Q: What is the target, and where does the binder sit?

A: It is a DUF5405 domain-containing protein. A nanobody is modelled against its N-terminal strand, neighbouring loops and a helical face. Every structure and binding effect here is computed, not measured.

Q: Both chains are numbered sequentially, without antibody numbering.

The target is: MLNMKVLDYRITSDSSQVIVNKARRNQDGEISTLIDKEGNKKESQSLVGYYGNLSKALVAIQRDYVLSEGVMVETIKDYKETLETITTTLENELDLKEDFK

The starting nanobody is: QGQLVESGGGLVQPGGSLRLSCADAGDNFRIVPMAWYRQAPGKERELVARILTPSSIRYADFVKGRFTISRDNAKSTLYLQMNSLKPEDTAMYYCARESLVEYTVSYWGQGTRVTVSA

Predicted starting complex, target first:
Amino acid sequence: MLNMKVLDYRITSDSSQVIVNKARRNQDGEISTLIDKEGNKKESQSLVGYYGNLSKALVAIQRDYVLSEGVMVETIKDYKETLETITTTLENELDLKEDFK
Amino acid sequence: QGQLVESGGGLVQPGGSLRLSCADAGDNFRIVPMAWYRQAPGKERELVARILTPSSIRYADFVKGRFTISRDNAKSTLYLQMNSLKPEDTAMYYCARESLVEYTVSYWGQGTRVTVSA
Repeated sequence: MLNMKVLDYRITSDSSQVIVNKARRNQDGEISTLIDKEGNKKESQSLVGYYGNLSKALVAIQRDYVLSEGVMVETIKDYKETLETITTTLENELDLKEDFK
Repeated sequence: QGQLVESGGGLVQPGGSLRLSCADAGDNFRIVPMAWYRQAPGKERELVARILTPSSIRYADFVKGRFTISRDNAKSTLYLQMNSLKPEDTAMYYCARESLVEYTVSYWGQGTRVTVSA
């Protein structure tokens, strides 16, 4: 069962899929919380998607991050270069964290 | 291996202000999380603020409303505007470049001292 954090994204799994959620932030920039029906405090999250494997989930995170987090991209070339840079950085960090291998 | 250089620390009276700066000589500054941490004598180092983008900022509970974190990606520089300073803010302040995975610290600066006393 997966339970990982990449930026504000939360990667979990069930018996058939990898699940990506994103922690919501309030106007002060703090992660928003809510009380679940058991009375426990937990993060308020929005669903990003369901994916067949971890690799597809990570691609979705990278794409969502570039498009939604205000990373400055003004041209298609800037978008492509930014995405490649994030991909390379994430791959290197995952290689250094042996838990993903 | 990168290098972070903090500046802007000093001695200030309660209620005063300071602006901390941190220059990053590393590559790819604009895509990584940056953060300020602090450590008072005898205490553990603690997060003060973290910024990824202007819409993705986290402040520690003790800081809310008094400090503002910002970054200038063109200058590869991180800032912390500290207002309404209190004696309990006295600490070494460290700049940190953080990883995309779980915001672990990739490398630290050497720190700049902030002293708030009458």

Is the N28L+I57S mutant predicted to bind less well than the start?

A: Yes, less well. Originally, binder Asn28 rests against target Thr85, and Ile57's backbone hydrogen-bonds to target Arg25. The mutant has no reliable placement, leaving the cause unclear.

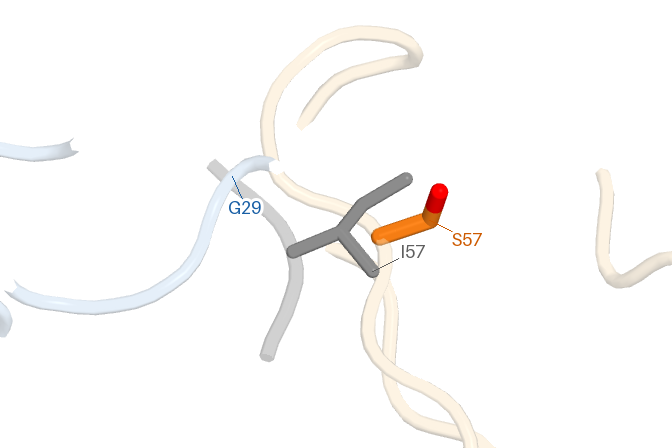
I57S near target Gly29, with the old side chain gray, the new orange and the target blue. Dashes in these pictures mark polar contacts in a single prediction; a bond that most other predictions lack is treated as absent in the text.

Q: Would R58K+Y103F be a gain or a loss?

A: A predicted gain, making it the current lead. Phe103 keeps tyrosine's contact with target Leu7 but loses the hydrogen bond to target Asp8, so the hydroxyl seems dispensable. Binder position 58 goes from marginal contact to nothing steady, while Glu102 gains a hydrogen bond to target Lys5's backbone.

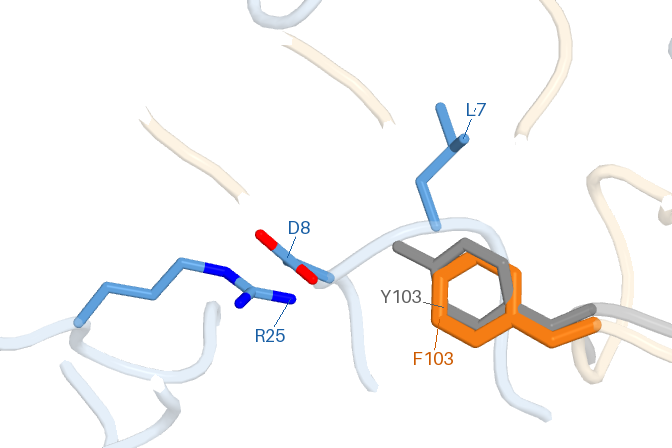
Y103F with target Leu7, Asp8 and Arg25.

Q: Describe the predicted effect of I31L+S55G.

A: Decline, and a steep one. Binder Ile31 lies against the target's helical face, while Ser55 only grazes its loops. Altered branching or glycine's flexibility could matter, but no dependable pose distinguishes them.

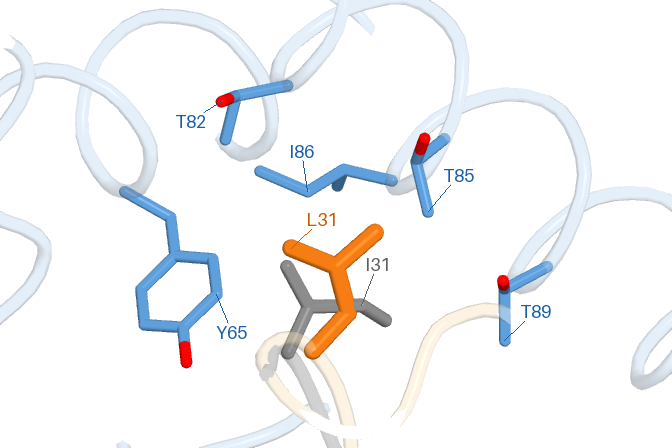
I31L overlaid on the earlier pose, with target Tyr65, Ile86 and Thr89.

Q: Would switching to V32F+I57V improve our hit?

A: Yes, a large predicted improvement, and both swaps carry forward. Val32 has no steady contact, whereas the larger Phe32 reaches target Thr89. Val57 keeps isoleucine's backbone bond to target Gly29, nestles against it and also bonds to target Arg25. Binder Thr53 picks up target Glu69. Either swap, or both, may improve the fit.

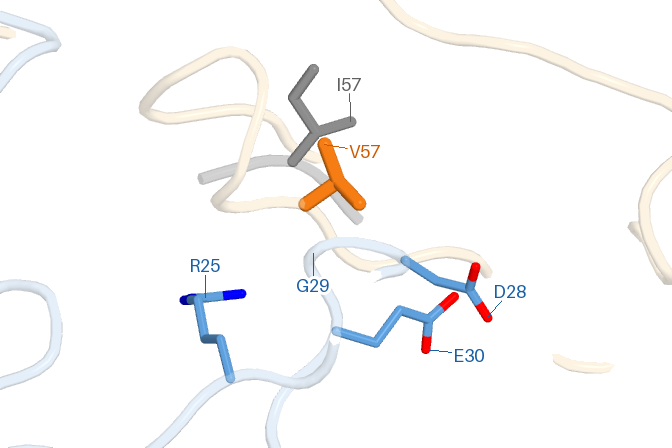
I57V with target Arg25 and Gly29.

Q: Would F32L+L52F bind any differently from the current lead?

A: Yes, far more weakly, by prediction. It removes the ring touching target Thr89 and enlarges the side chain against target Leu7. Lost packing and crowding are plausible, but its placement is uncertain.

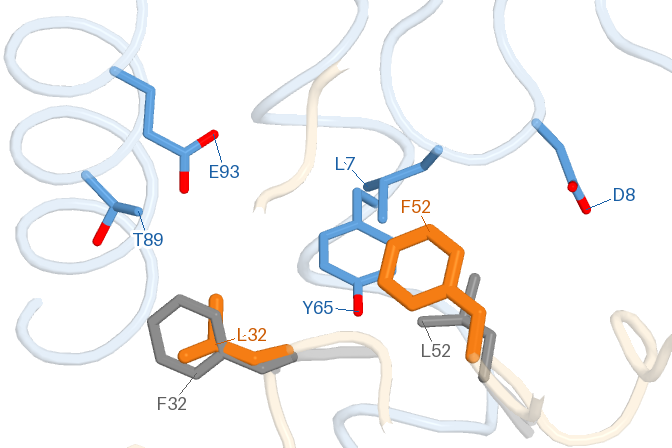
F32L and L52F overlaid on the earlier pose, with target Leu7, Tyr65 and Thr89.

Q: Is I31E+S56E a stronger binder or a weaker one?

A: A much weaker one computationally, with no trustworthy pose. In the current lead, Ile31 touches target Ile86 and Ser56 hydrogen-bonds to target Arg25. Putting a charge against nonpolar Ile86 is probably costly.

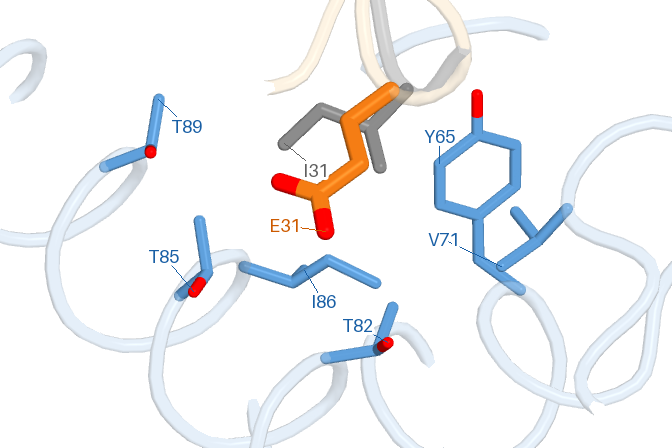
I31E overlaid on the earlier pose, with target Tyr65 and Ile86.

Q: Does L52Y+V57Y bind less well?

A: Yes, far less well in the model. Tyr52 keeps target Leu7 and adds target Asp8 and Arg25, while Tyr57 reaches target Asp28. However, the backbone pairing with target Gly29 disappears, as do bonds from binder Arg30 and Asn73 to target Val71 and Gly70. The bulky rings may displace the binder.

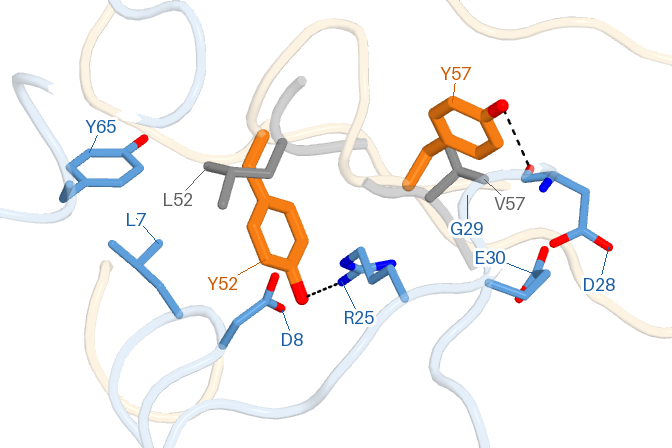
L52Y and V57Y with target Leu7, Arg25 and Asp28.

Q: Would R30D+S55E be a gain or a loss?

A: A heavy predicted loss. Binder Arg30 forms a salt bridge with target Asp78, and Ser55 hydrogen-bonds to target Glu69. Both swaps put acids near acids, suggesting repulsion, though the mutant cannot be placed reliably.

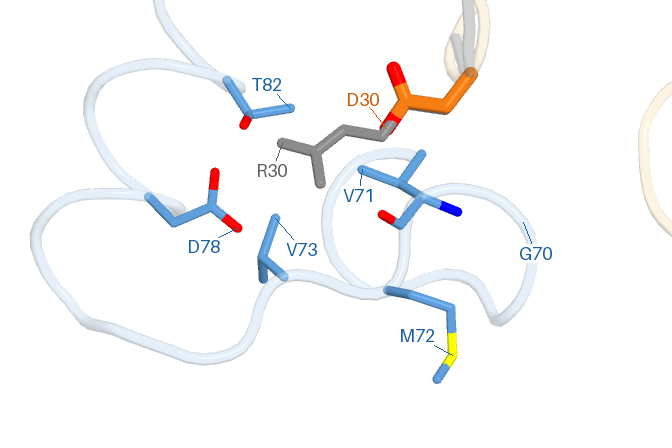
R30D overlaid on the earlier pose, with target Val71, Asp78 and Thr82.

Q: What verdict describes the prediction for R30L+Y59R?

A: Decline. Leu30 still touches target Val71 but cannot make arginine's polar bonds to target Val71, Asp78 and Thr82. Arg59 gains a salt bridge with target Glu30, which tyrosine only brushes, but this apparently cannot compensate.

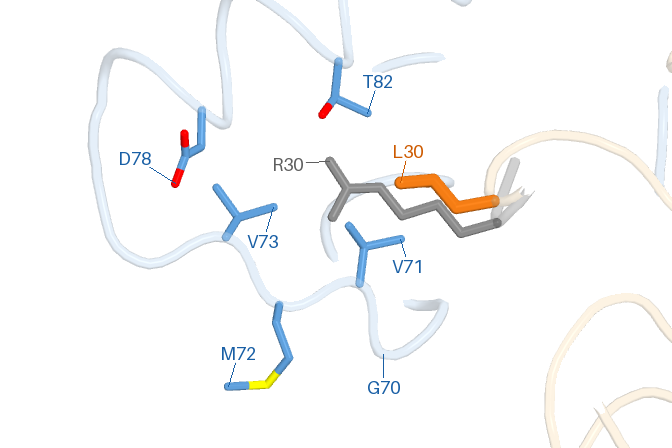
R30L with target Val71, Asp78 and Thr82.

Q: Would adopting Y59K+V101D improve our hit?

A: No, a major predicted setback, without a credible pose. Binder Tyr59 is peripheral, but Val101 sits against target Glu93, Leu94 and Lys97. Aspartate probably fits poorly beside a leucine and another acid.

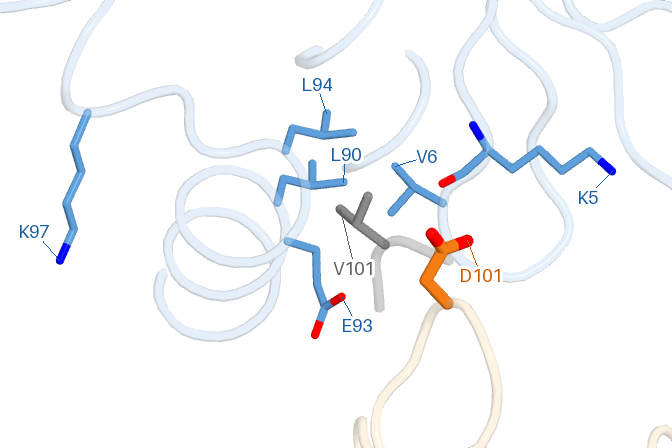
V101D with target Glu93, Leu94 and Lys97.

Q: Would K58D+L100M bind any differently?

A: Yes, more strongly in the model, and it becomes the current lead. Lys58 hardly reaches the target, whereas Asp58 forms a salt bridge with target Arg25. Met100 retains leucine's backbone bonds to target Leu7 and Glu93, and trades packing against Glu93 for target Ile86, plausibly a better hydrophobic match.

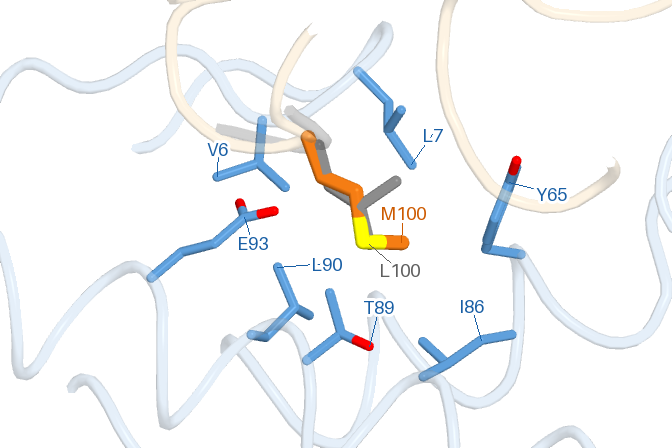
L100M with target Leu7, Ile86 and Glu93.

Q: Which describes I31L+E102D, stronger or weaker?

A: Weaker, by prediction. Leu31 touches more of the target than isoleucine, adding Val71, Thr82 and Thr85, but binder Asn28 loses Thr85. The shorter Asp102 keeps only the backbone pairing with target Lys5, giving up glutamate's packing and extra hydrogen bond. Either swap could be responsible.

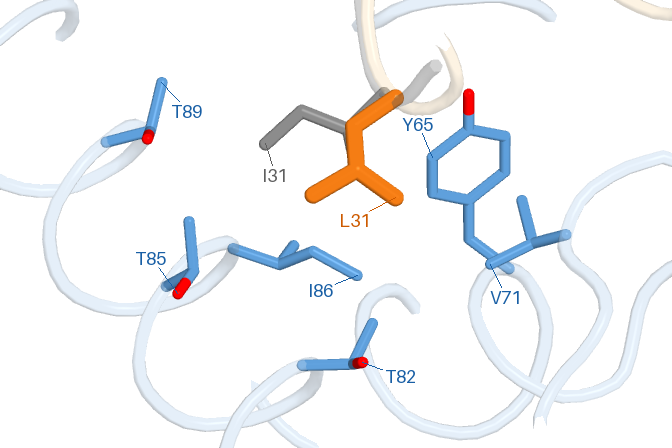
I31L with target Val71, Thr82, Thr85 and Ile86.

Q: Is R30N+S55Q expected to bind less well?

A: Yes, less well. Short, neutral Asn30 loses arginine's hold on target Val71, Asp78 and Thr82. Binder position 55 stays marginal either way, so losing arginine is the likelier cause.

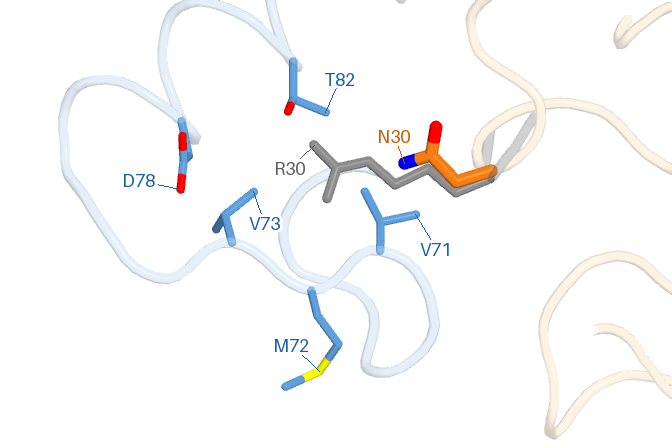
R30N with target Val71, Asp78 and Thr82.

Q: Is R30E+D58L a gain or a loss?

A: A large predicted loss, with no convincing pose. The swaps remove the salt-bridge partners of target Asp78 and Arg25, and the binder's new Glu30 may also repel Asp78.

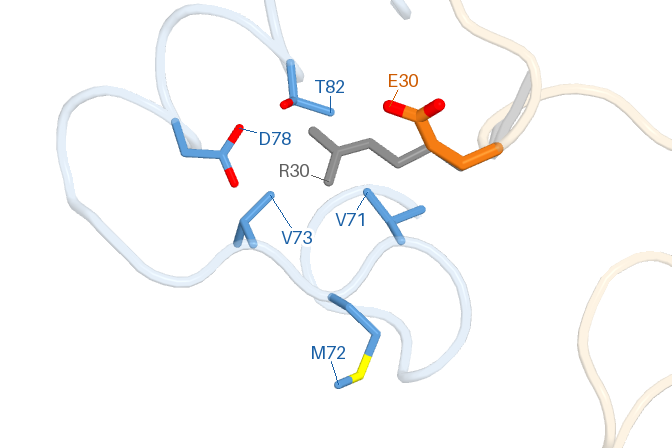
R30E overlaid on the earlier pose, with target Asp78 and Thr82.

Q: Sum up the computed effect of S56K+S99V.

A: Decline. Like serine, Lys56 touches target Arg25. It adds a salt bridge to target Asp8 but approaches target Lys22, whose like charge may outweigh that benefit. Binder position 99 contacts target Glu93 either way.

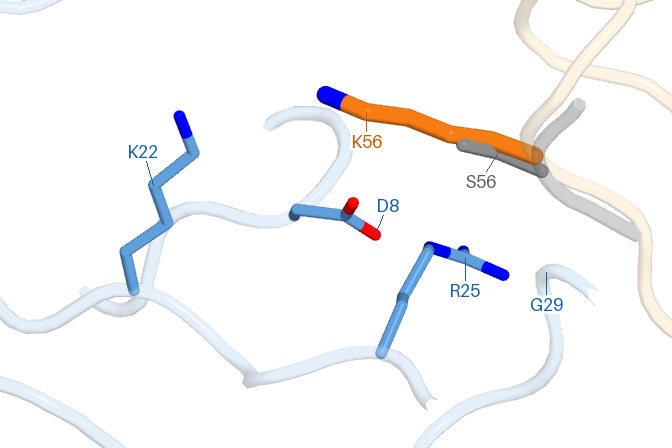
S56K with target Asp8, Lys22 and Arg25.

Q: Would moving to N28I+M100L improve our hit?

A: No, it is predicted to be a lateral change, so the current lead stays. Ile28 touches target Thr85 as asparagine does, and Leu100 trades target Ile86 back for Glu93. This hints that binder Asp58 matters more than methionine in the earlier gain, unless Ile28 masks a loss.

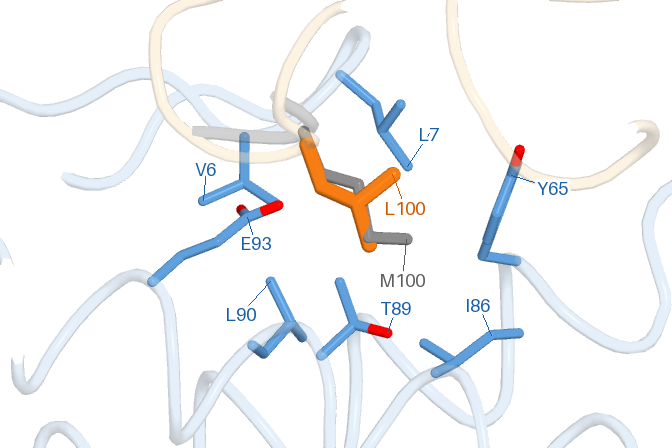
M100L with target Leu7, Ile86 and Glu93.

Q: Would T53Q+M100W change binding?

A: Yes, it is expected to bind more weakly. Both larger side chains reach target Tyr65, and Trp100 also adds target Val6 and Glu93. Yet binder Arg30 loses its salt bridge, and Asn73 its bond to target Gly70. Extra bulk may shift the interface.

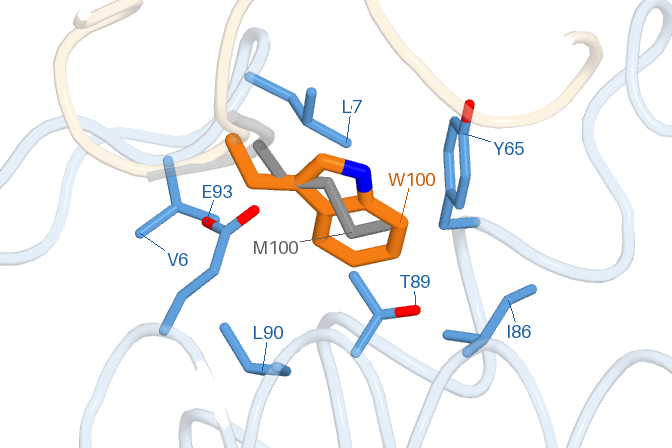
M100W with target Val6, Leu7 and Tyr65.

Q: Is R30G+D58L stronger or weaker than the current lead?

A: Far weaker in the prediction. Neither new residue holds steady contact, so the salt bridges to target Asp78 and Arg25 vanish, and binder Ile31 loses target Ile86. Removing these anchors appears damaging even without adding a repulsive charge.

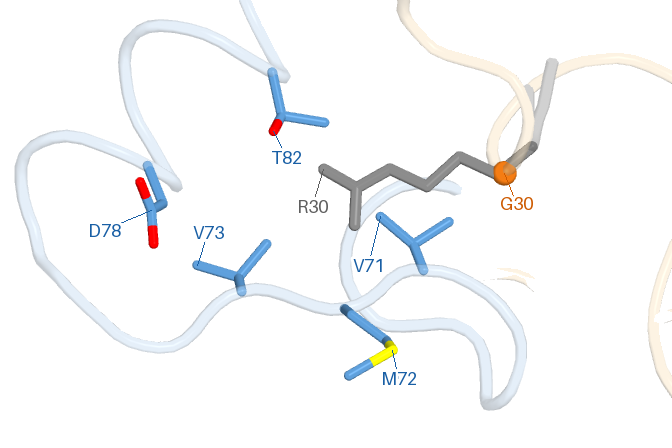
R30G with target Val71, Asp78 and Thr82.

Q: Does I31R+L52N bind less well?

A: Yes, far less well as modelled. Hydrophobic side chains against target Ile86 and Leu7 become charged and polar, respectively. That probably spoils packing, though the pose is too uncertain to tell.

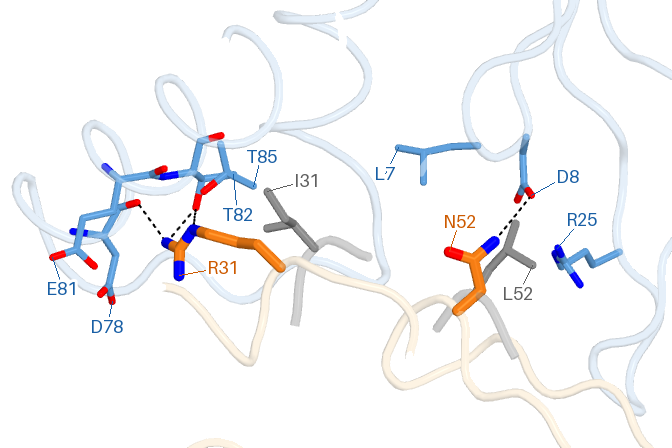
I31R and L52N with target Leu7, Asp8, Thr82 and Thr85.

Q: Which design comes out best?

A: The one carrying V32F+I57V+K58D+L100M+Y103F, with Lys58 itself derived from the starting arginine. It is predicted to bind far better than the start, with a confidently modelled interface.

Its sequence is: QGQLVESGGGLVQPGGSLRLSCADAGDNFRIFPMAWYRQAPGKERELVARILTPSSVDYADFVKGRFTISRDNAKSTLYLQMNSLKPEDTAMYYCARESMVEFTVSYWGQGTRVTVSA

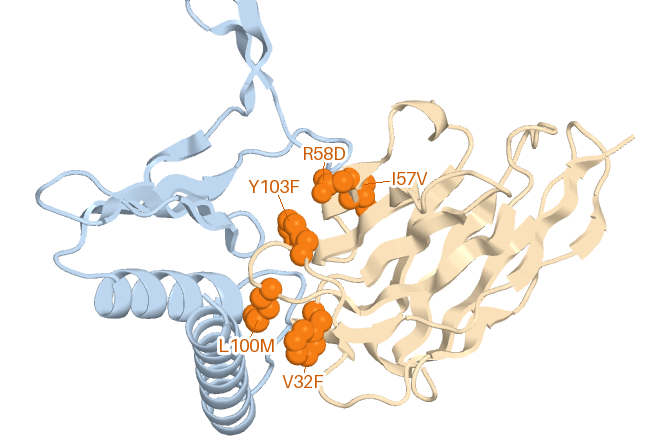
The final complex, with the target pale blue, the binder pale orange and changed side chains as orange spheres.

Q: What does this target want from a binder?

A: The swaps come in pairs, so individual preferences are inferred. The predictions favor binder Arg30 and Asp58 opposite target Asp78 and Arg25. Along the target's helical face, they favor hydrophobic binder residues: Ile31, Phe32, Val101 and methionine or leucine at 100. Binder Pro33, Leu52 and Phe103 cover target Leu7, while the backbones of compact Val57, Met100 and Glu102 pair with target Gly29, Leu7 and Lys5.

They disfavor replacing binder Arg30, placing charges at 31 or 101, putting lysine at 56, and adding large rings at 52, 57 or 100. Extra contacts appear to help little when they cost the existing anchors.